The starting design was an 83-residue, three-helix minibinder, modelled with its second and third helices lying against a TetR/AcrR family transcriptional regulator C-terminal domain-containing protein from Limosilactobacillus agrestis.

Target sequence: MKAAFSEDHQYFLQDLKNKQALWQQYTILLTTVLTPINRERQLFRVLLSANGDAHFKQQLWKLVADEIDTRVDLYNAPFTDKLPRHYALVMNVDGLIGLIEAWLNNPHPESVEHFSQILTASQLIAPLNLLEEN

Starting sequence: EDAVAELLREAKADGDEEAVEAALARYFKVKIAEIEEAEEEAEEEEEEDDDDDDDEPRLTPAQWKIVRGLVEAMIFFRYVLSN

Predicted complex (target, then binder):
């Protein structure tokens, strides 16, 4: 069975070309969502700032937590066992929110499209591999 | 949306990566259309003068749909790549 899928691996590598198109569609989704946020940069910068509205941050975290609980139940997809679940959630969610906050605070920000590519790439890079050498 | 989630769940259970990719492509198209609709709806809501002086910033219902879309994109991407 796996040997038959080795031949399908050759066709799967051709499908990686199609996965690149899928990655681009995901990036387009991010661009679509970030475009109206970018139009209201000052509002979202204030909401996410250190002196920002704690109620908004709590609502955002509640929304994230509710969506994760729904998706875990729906997909029966457990988190990694390499971290306690709570910390895995914090790492993923705070990392992405932190990137968005950094972009909103950047006085010379990347375009929405370019930043969407950065967000997409951030999902693929392990933290250790963020180091440039070797 | 629910139909896409069921397709994705079944494709992942079967180990059928081509079906997973097809379900994801459909999901992204649906979500992009939803966000574009929400953005259009947000533009229409700007005409309402609901200037509340609460101590928290107010997002319109359409703006909350956009924020929900961002959250879903961040989380759904993770479910796709778990494995």
């Amino acid at each position: 069975m796996k040997a038959a899928f080795s031949e399908d691996h050759q066709y799967f590598l051709q499908d990686l070309k199609n996965k690149q198109a899928l990655w681009q569609q995901y990036t387009i989704l991010l661009t679509t969502v970030l475009t109206p946020i970018n139009r209201e940069r000052q509002l979202f910068r204030v909401l996410l700032s250190a002196n920002g509205d704690a109620h908004f941050k709590q609502q955002l975290w509640k929304l994230v937590a509710d969506e994760i609980d729904t998706r875990v139940d729906l997909y029966n997809a457990p988190f990694t066992d390499k971290l306690p679940r709570h910390y895995a959630l914090v790492m993923n969610v705070d990392g992405l929110i932190g990137l968005i906050e950094a972009w909103l605070n950047n006085p010379h920000p990347e375009s929405v499209e370019h930043f969407s590519q950065i967000l997409t790439a951030s999902q693929l890079i392990a933290p250790l591999n963020l180091l440039e050498e070797n | 949306e629910d139909a896409v989630a069921e397709l994705l769940r079944e494709a992942k259970a079967d180990g059928d990566e081509e079906a997973v990719e097809a379900a994801l492509a459909r999901y992204f198209k649906v979500k992009i259309a939803e966000i574009e609709e929400a953005e259009e709806e947000a533009e229409e809501e700007e005409e309402e003068d609901d200037d509340d002086d609460d101590d928290e910033p107010r997002l319109t219902p359409a703006q909350w749909k956009i924020v929900r879309g961002l959250v879903e994109a961040m989380i759904f991407f993770r479910y796709v790549l778990s494995n």

Binder helix 3 met a largely hydrophobic surface including target V33, V64, L96 and I100. Helix 2 followed target L22 through R39, and helix 1 touched target L74. All structures and binding effects described here, however plausible, were computed rather than measured.

The first design combined R9D, F28E, E36Q and R68W; the predicted verdict was strongly detrimental. It could not be placed reliably on the target. In helix 2, F28 had contacted target L22, Q25, Y26 and L29, a mostly nonpolar patch where a carboxylate was probably costly, although the other changes may have contributed.

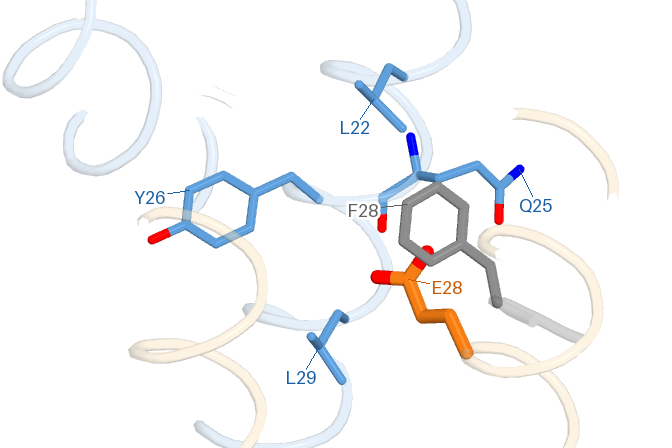
F28E beside target L22, Q25, Y26 and L29, with the old side chain gray, the new one orange and target residues blue. Dashes in these pictures mark polar contacts in a single prediction; some don't hold up in repeat predictions, and the text doesn't count them.

Given A5V, E39H, A73N and I75F, the starting binder was expected to bind worse. H39 replaced a salt bridge to target R39 with a hydrogen bond, position 73 lost its backbone hydrogen bond to target Y26, and position 75 shifted from target V64 and E67 to I68, F79 and L89. The polar losses may have outweighed the new packing.

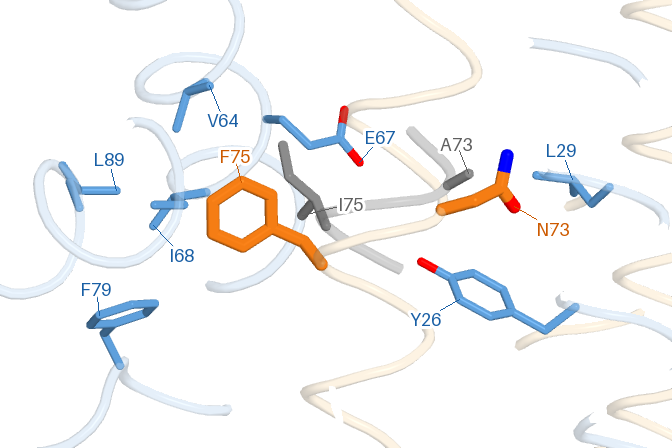
I75F and A73N among target Y26, L29, V64, E67, I68, F79 and L89.

For E21D, L24D, L70V and R78L, the computed result was poorer binding. D24 barely reached target L22, and the shorter V70 traded target I100 for I37. Reduced hydrophobic coverage was a plausible cause, despite a new contact between L78 and target L89.

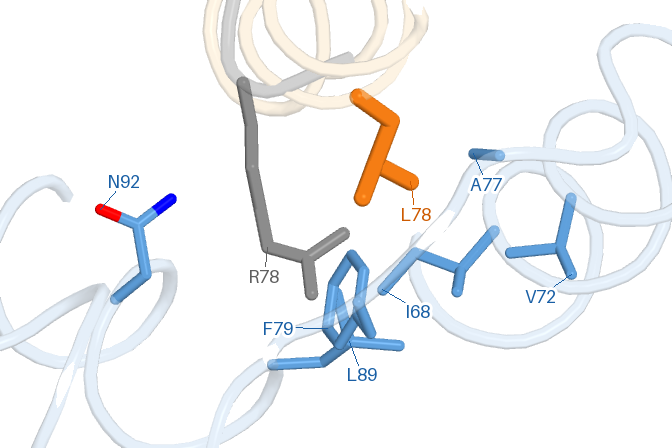
R78L near target F79, L89 and N92.

Against the starting sequence, a design with A42M, P57K, F76D and F77M won on predicted affinity. In helix 3, F76 had only grazed target R71 and Y75, whereas D76 formed a salt bridge with the former and a hydrogen bond with the latter. The flexible M77 left target W23 and reached L96, L119 and T120. M42 engaged target P36 and E40, while loop position 57 lost target L47. Charge pairing and added packing probably both helped, and this design became the parent sequence for subsequent changes.

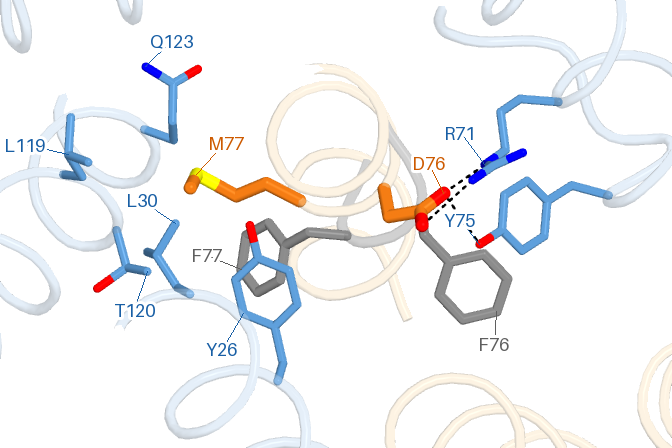
F77M and F76D with target Y26, R71, Y75, L119, T120 and Q123.

The E72Q and M74Y design was evaluated next; the predicted verdict was beneficial. E72 had paired with target R71 but also lay near the like-charged target E67, to which neutral Q72 now hydrogen-bonded. Y74 retained target L96, lost I97 and gained a backbone hydrogen bond to target Q123. Relieved repulsion was one likely contribution, and both changes were carried forward.

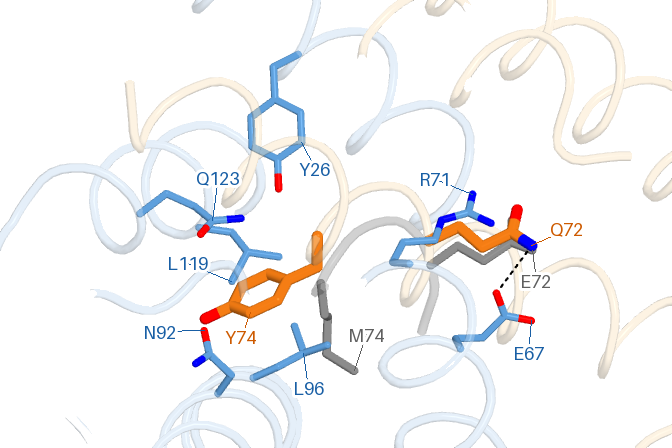
M74Y and E72Q with target E67, R71, L96 and Q123.

With L24H and V80F added, the binder was expected to bind better. H24 kept the contact with target L22 and hydrogen-bonded to target Y26. Where V80 had made little contact, F80 lay against target Y26 and Y75. Rings from two binder helices thus converged on one target tyrosine, which may explain the gain. Both changes entered the parent sequence.

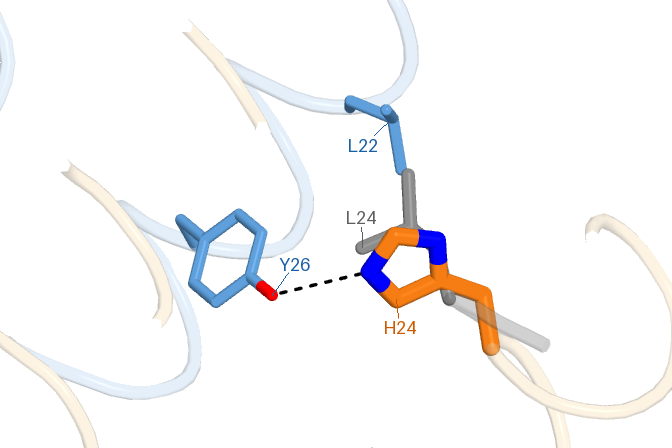
L24H beside target L22 and Y26.

The net prediction for W64N and L70T was essentially unaffected binding. N64 gave up the tryptophan's packing against target F56, Q59, L60 and L63, and T70 kept target V33 but lost L34, I37 and I100. A salt bridge appeared between binder E43 and target R39, but the contacts did not readily explain this tolerance. Neither change was kept.

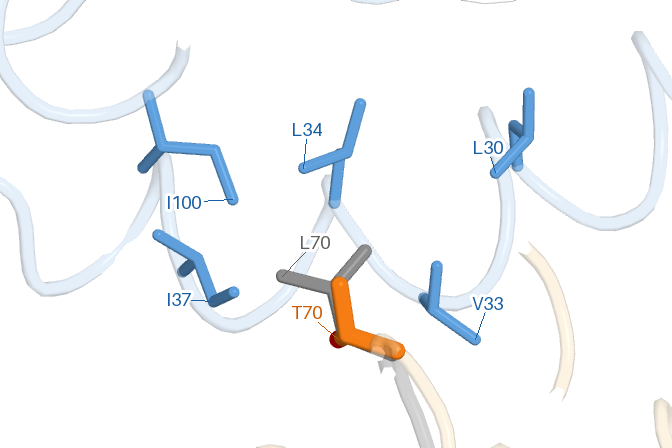
L70T among target L30, V33, L34, I37 and I100.

Against the parent sequence, the A5L and E21L design tied on modelled affinity. L5 in helix 1 met target L74 and Y75, and L21 met target L22, while binder D2 lost its salt bridge to target R71. These peripheral gains and losses may have cancelled, and the parent was retained.

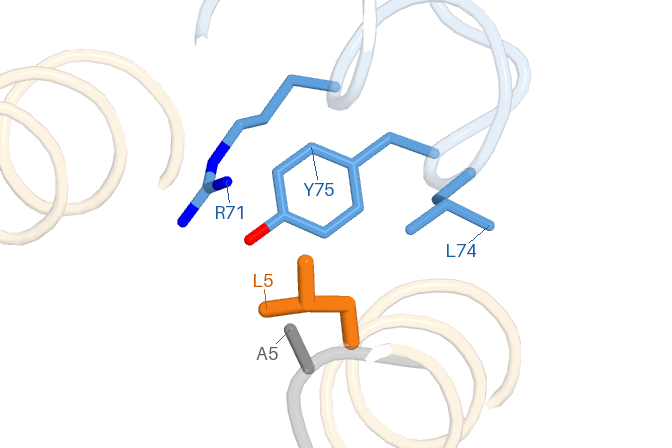
A5L near target R71, L74 and Y75.

For F28L, E46F, K57M and R78P, the computed verdict was strongly detrimental. L28 no longer reached target L22, P78 lost the hydrogen bond to target N92, and binder H24 disengaged from target Y26. Proline may also have distorted helix 3. New contacts from M57 to target L43 and V46 evidently did not compensate.

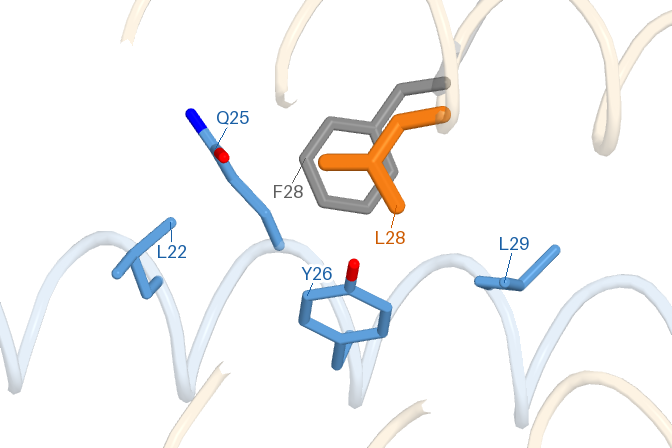
F28L beside target L22, Q25, Y26 and L29.

Given E6R, V71I, Y74Q and M77P, the binder was predicted to bind far worse, and no dependable arrangement emerged. In the parent, Y74 had covered target L96, and M77 had met target Y26, T120 and Q123. A polar glutamine and a helix-breaking proline probably disrupted this central stretch, although neither was tested alone.

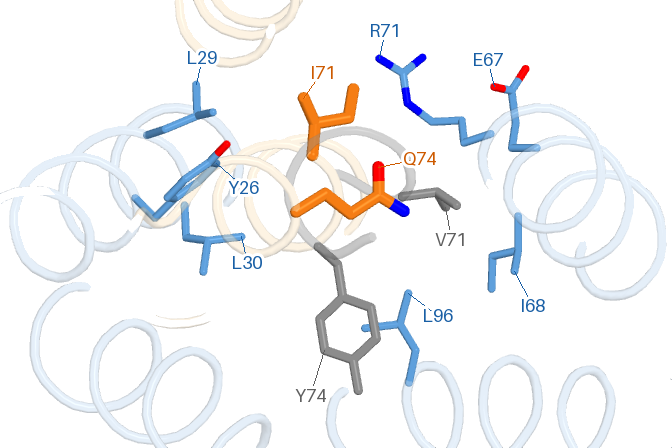
Y74Q and V71I, overlaid on the parent's pose, with target E67, I68, R71 and L96.

The overall prediction for G69T, L70E, R78S and S82V was much poorer binding, with the binder's placement uncertain. L70 had sat among target V33, L34, I37 and I100, where burying a charge would likely be expensive. The changes also replaced the side chains that had hydrogen-bonded to target N92 and Q123.

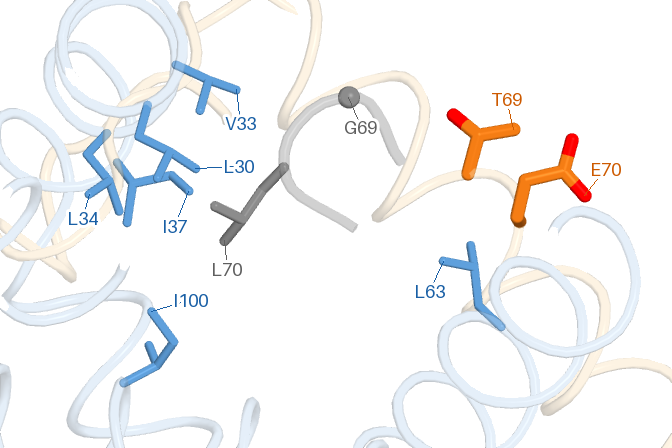
L70E and G69T, overlaid on the parent's pose, with target V33, L34, I37 and I100.

Relative to the parent sequence, I35E with A73Y lost heavily on predicted affinity and gave no trustworthy complex. I35 had rested on target T32 and V33, and A73 on target L29. A charge at the first site, a bulky ring at the second, or both may have kept the helices from seating.

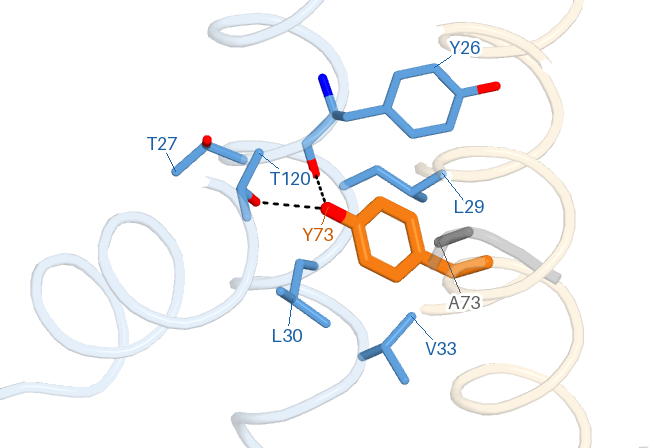
A73Y with target Y26, L29, L30 and V33.

The modelled verdict on E56P with I75L was inconsequential. Loop position 56 made no lasting target contact in either form. L75 preserved packing against target I68 and R71 and added E67, consistent with a conservative exchange between similarly sized aliphatic residues. The parent was unchanged.

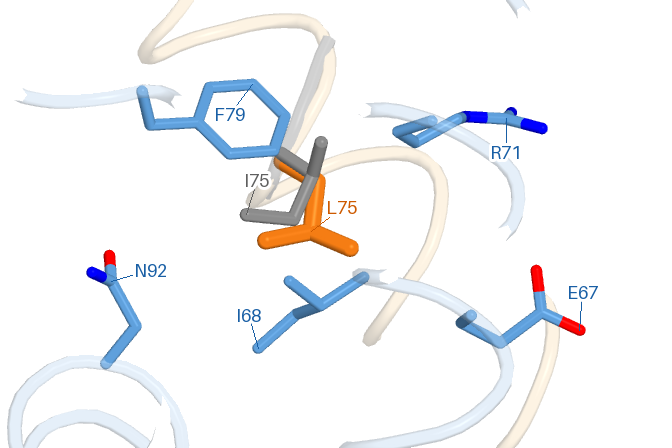
I75L near target E67, I68 and R71.

Given Q63M and L70F, the binder was expected to bind about as well as before. M63 met target E40 and L43, and F70 kept the leucine's partners while adding target L30, L96 and L119. The pocket apparently had room for a ring, but the extra contacts brought no clear advantage, and neither change was adopted.

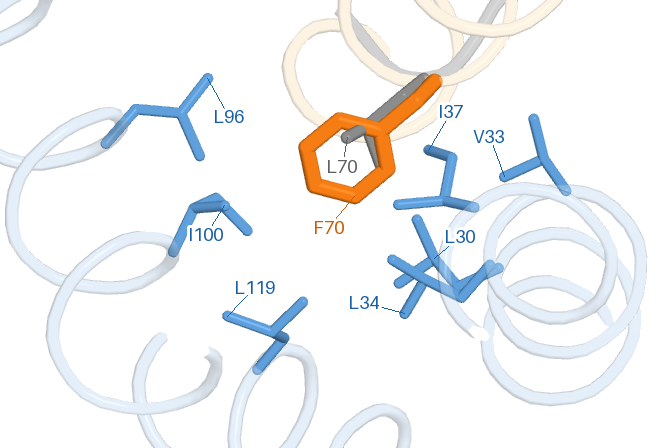
L70F among target L30, V33, L34, I37, L96, I100 and L119.

For M77K and F80Y, the computed result was much poorer binding, without a well-defined binding mode. Lysine introduced a charge where methionine had fitted against target Y26, T120 and Q123. That seemed the likelier cause, although the hydroxyl added at binder position 80 could not be excluded.

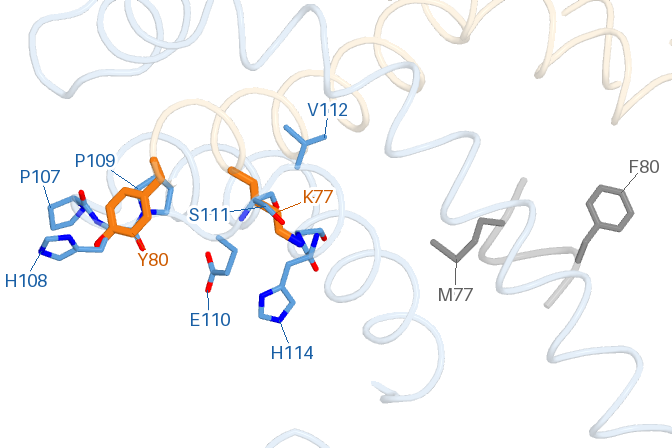
M77K and F80Y, overlaid on the parent's pose, with target P107 through V112, H114 and F115.

Against the parent sequence, the A73M and S82Q design lost on predicted affinity. M73 extended beyond target L29 to Y26, L30 and V33, while binder H24 lost its hold on target Y26, possibly through crowding. Position 82 exchanged its hydrogen bond to target Q123 for one to the backbone of target F79.

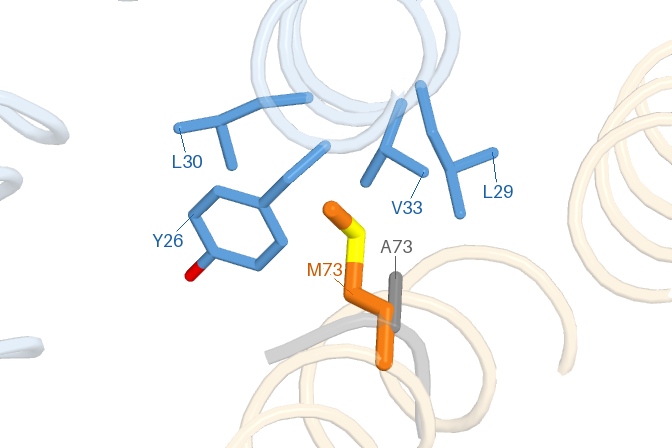
A73M beside target Y26, L29, L30 and V33.

The E46L and V71E design followed; the predicted verdict was detrimental. L46 removed a negative charge near target E40, but E71 placed one against target L63 and V64 and lost the valine's contacts with target E67 and I68. Desolvating that carboxylate may have dominated, and binder H24 again lost target Y26.

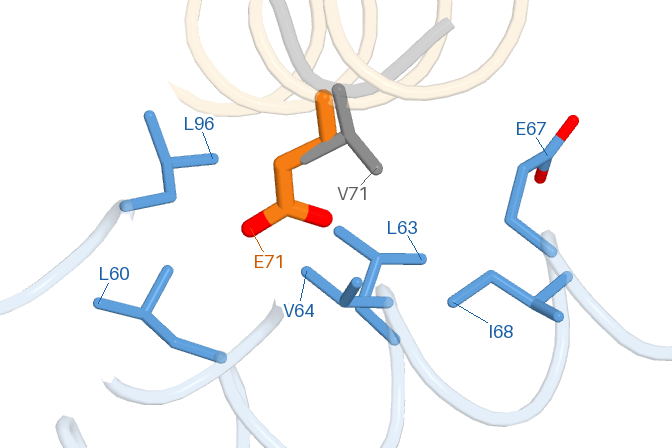
V71E among target L63, V64, E67 and I68.

With Q72M and A73I, the binder was expected to bind much as the parent did. M72 replaced the hydrogen bond to target E67 with packing, and I73 added target L30 and V33. This suggested that being uncharged mattered more at position 72 than hydrogen bonding, and that position 73 could accept some extra bulk. The parent was kept.

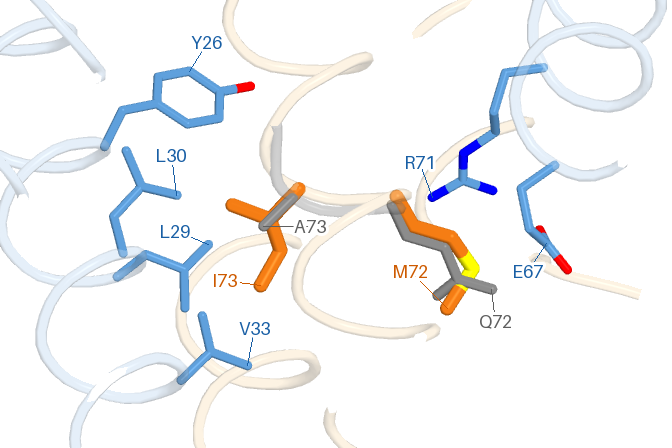
A73I and Q72M with target L29, L30, V33, E67 and R71.

The net prediction for R9K, K31N, I32L and V67L was poorer binding. K9 preserved the hydrogen bond to the backbone of target L74, and L67 still met target F44. N31 largely withdrew from target L29, while L32 engaged target L29 and T32. These modest differences did not explain the decline.

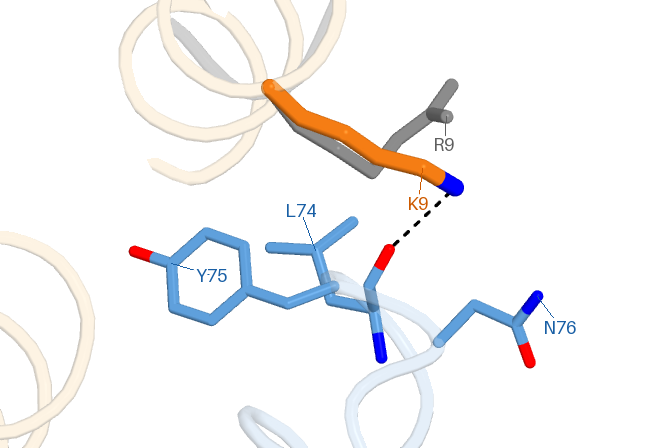
R9K near target L74, Y75 and N76.

The best design overall carried L24H, A42M, P57K, E72Q, M74Y, F76D, F77M and V80F. It was predicted to bind far better than the starting design, through a confidently modelled interface.

Final sequence: EDAVAELLREAKADGDEEAVEAAHARYFKVKIAEIEEAEEEMEEEEEEDDDDDDDEKRLTPAQWKIVRGLVQAYIDMRYFLSN

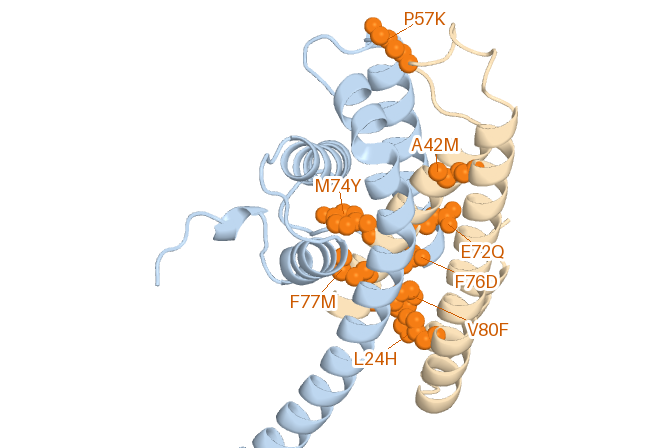
The final complex, with the target pale blue, the binder pale orange and side chains that differ from the start as orange spheres.

Taken together, the predictions favored an unbroken, largely hydrophobic helix 3 with polar residues matched to the target, although changes always came in groups and individual roles remained inferences. Its preferred face had an uncharged residue at 70, valine at 71, leucine or isoleucine at 75, tyrosine at 74 against target L96, and methionine at 77 against target Y26, T120 and Q123. Around these, they favored a neutral residue at 72 beside target E67, aspartate at 76 facing target R71 and Y75, and arginine at 78 reaching target N92. Binder H24, F28 and F80 surrounded target Y26 with rings, I35 covered target T32 and V33, and alanine or isoleucine suited binder position 73.

Designs fared worse in the predictions when they placed charges at binder positions 24, 28, 35, 70, 71 or 77, proline within helix 3, or asparagine, methionine or tyrosine at 73. Extra hydrophobic bulk at binder positions 5, 21, 63 and 70 added contacts without improving predicted binding.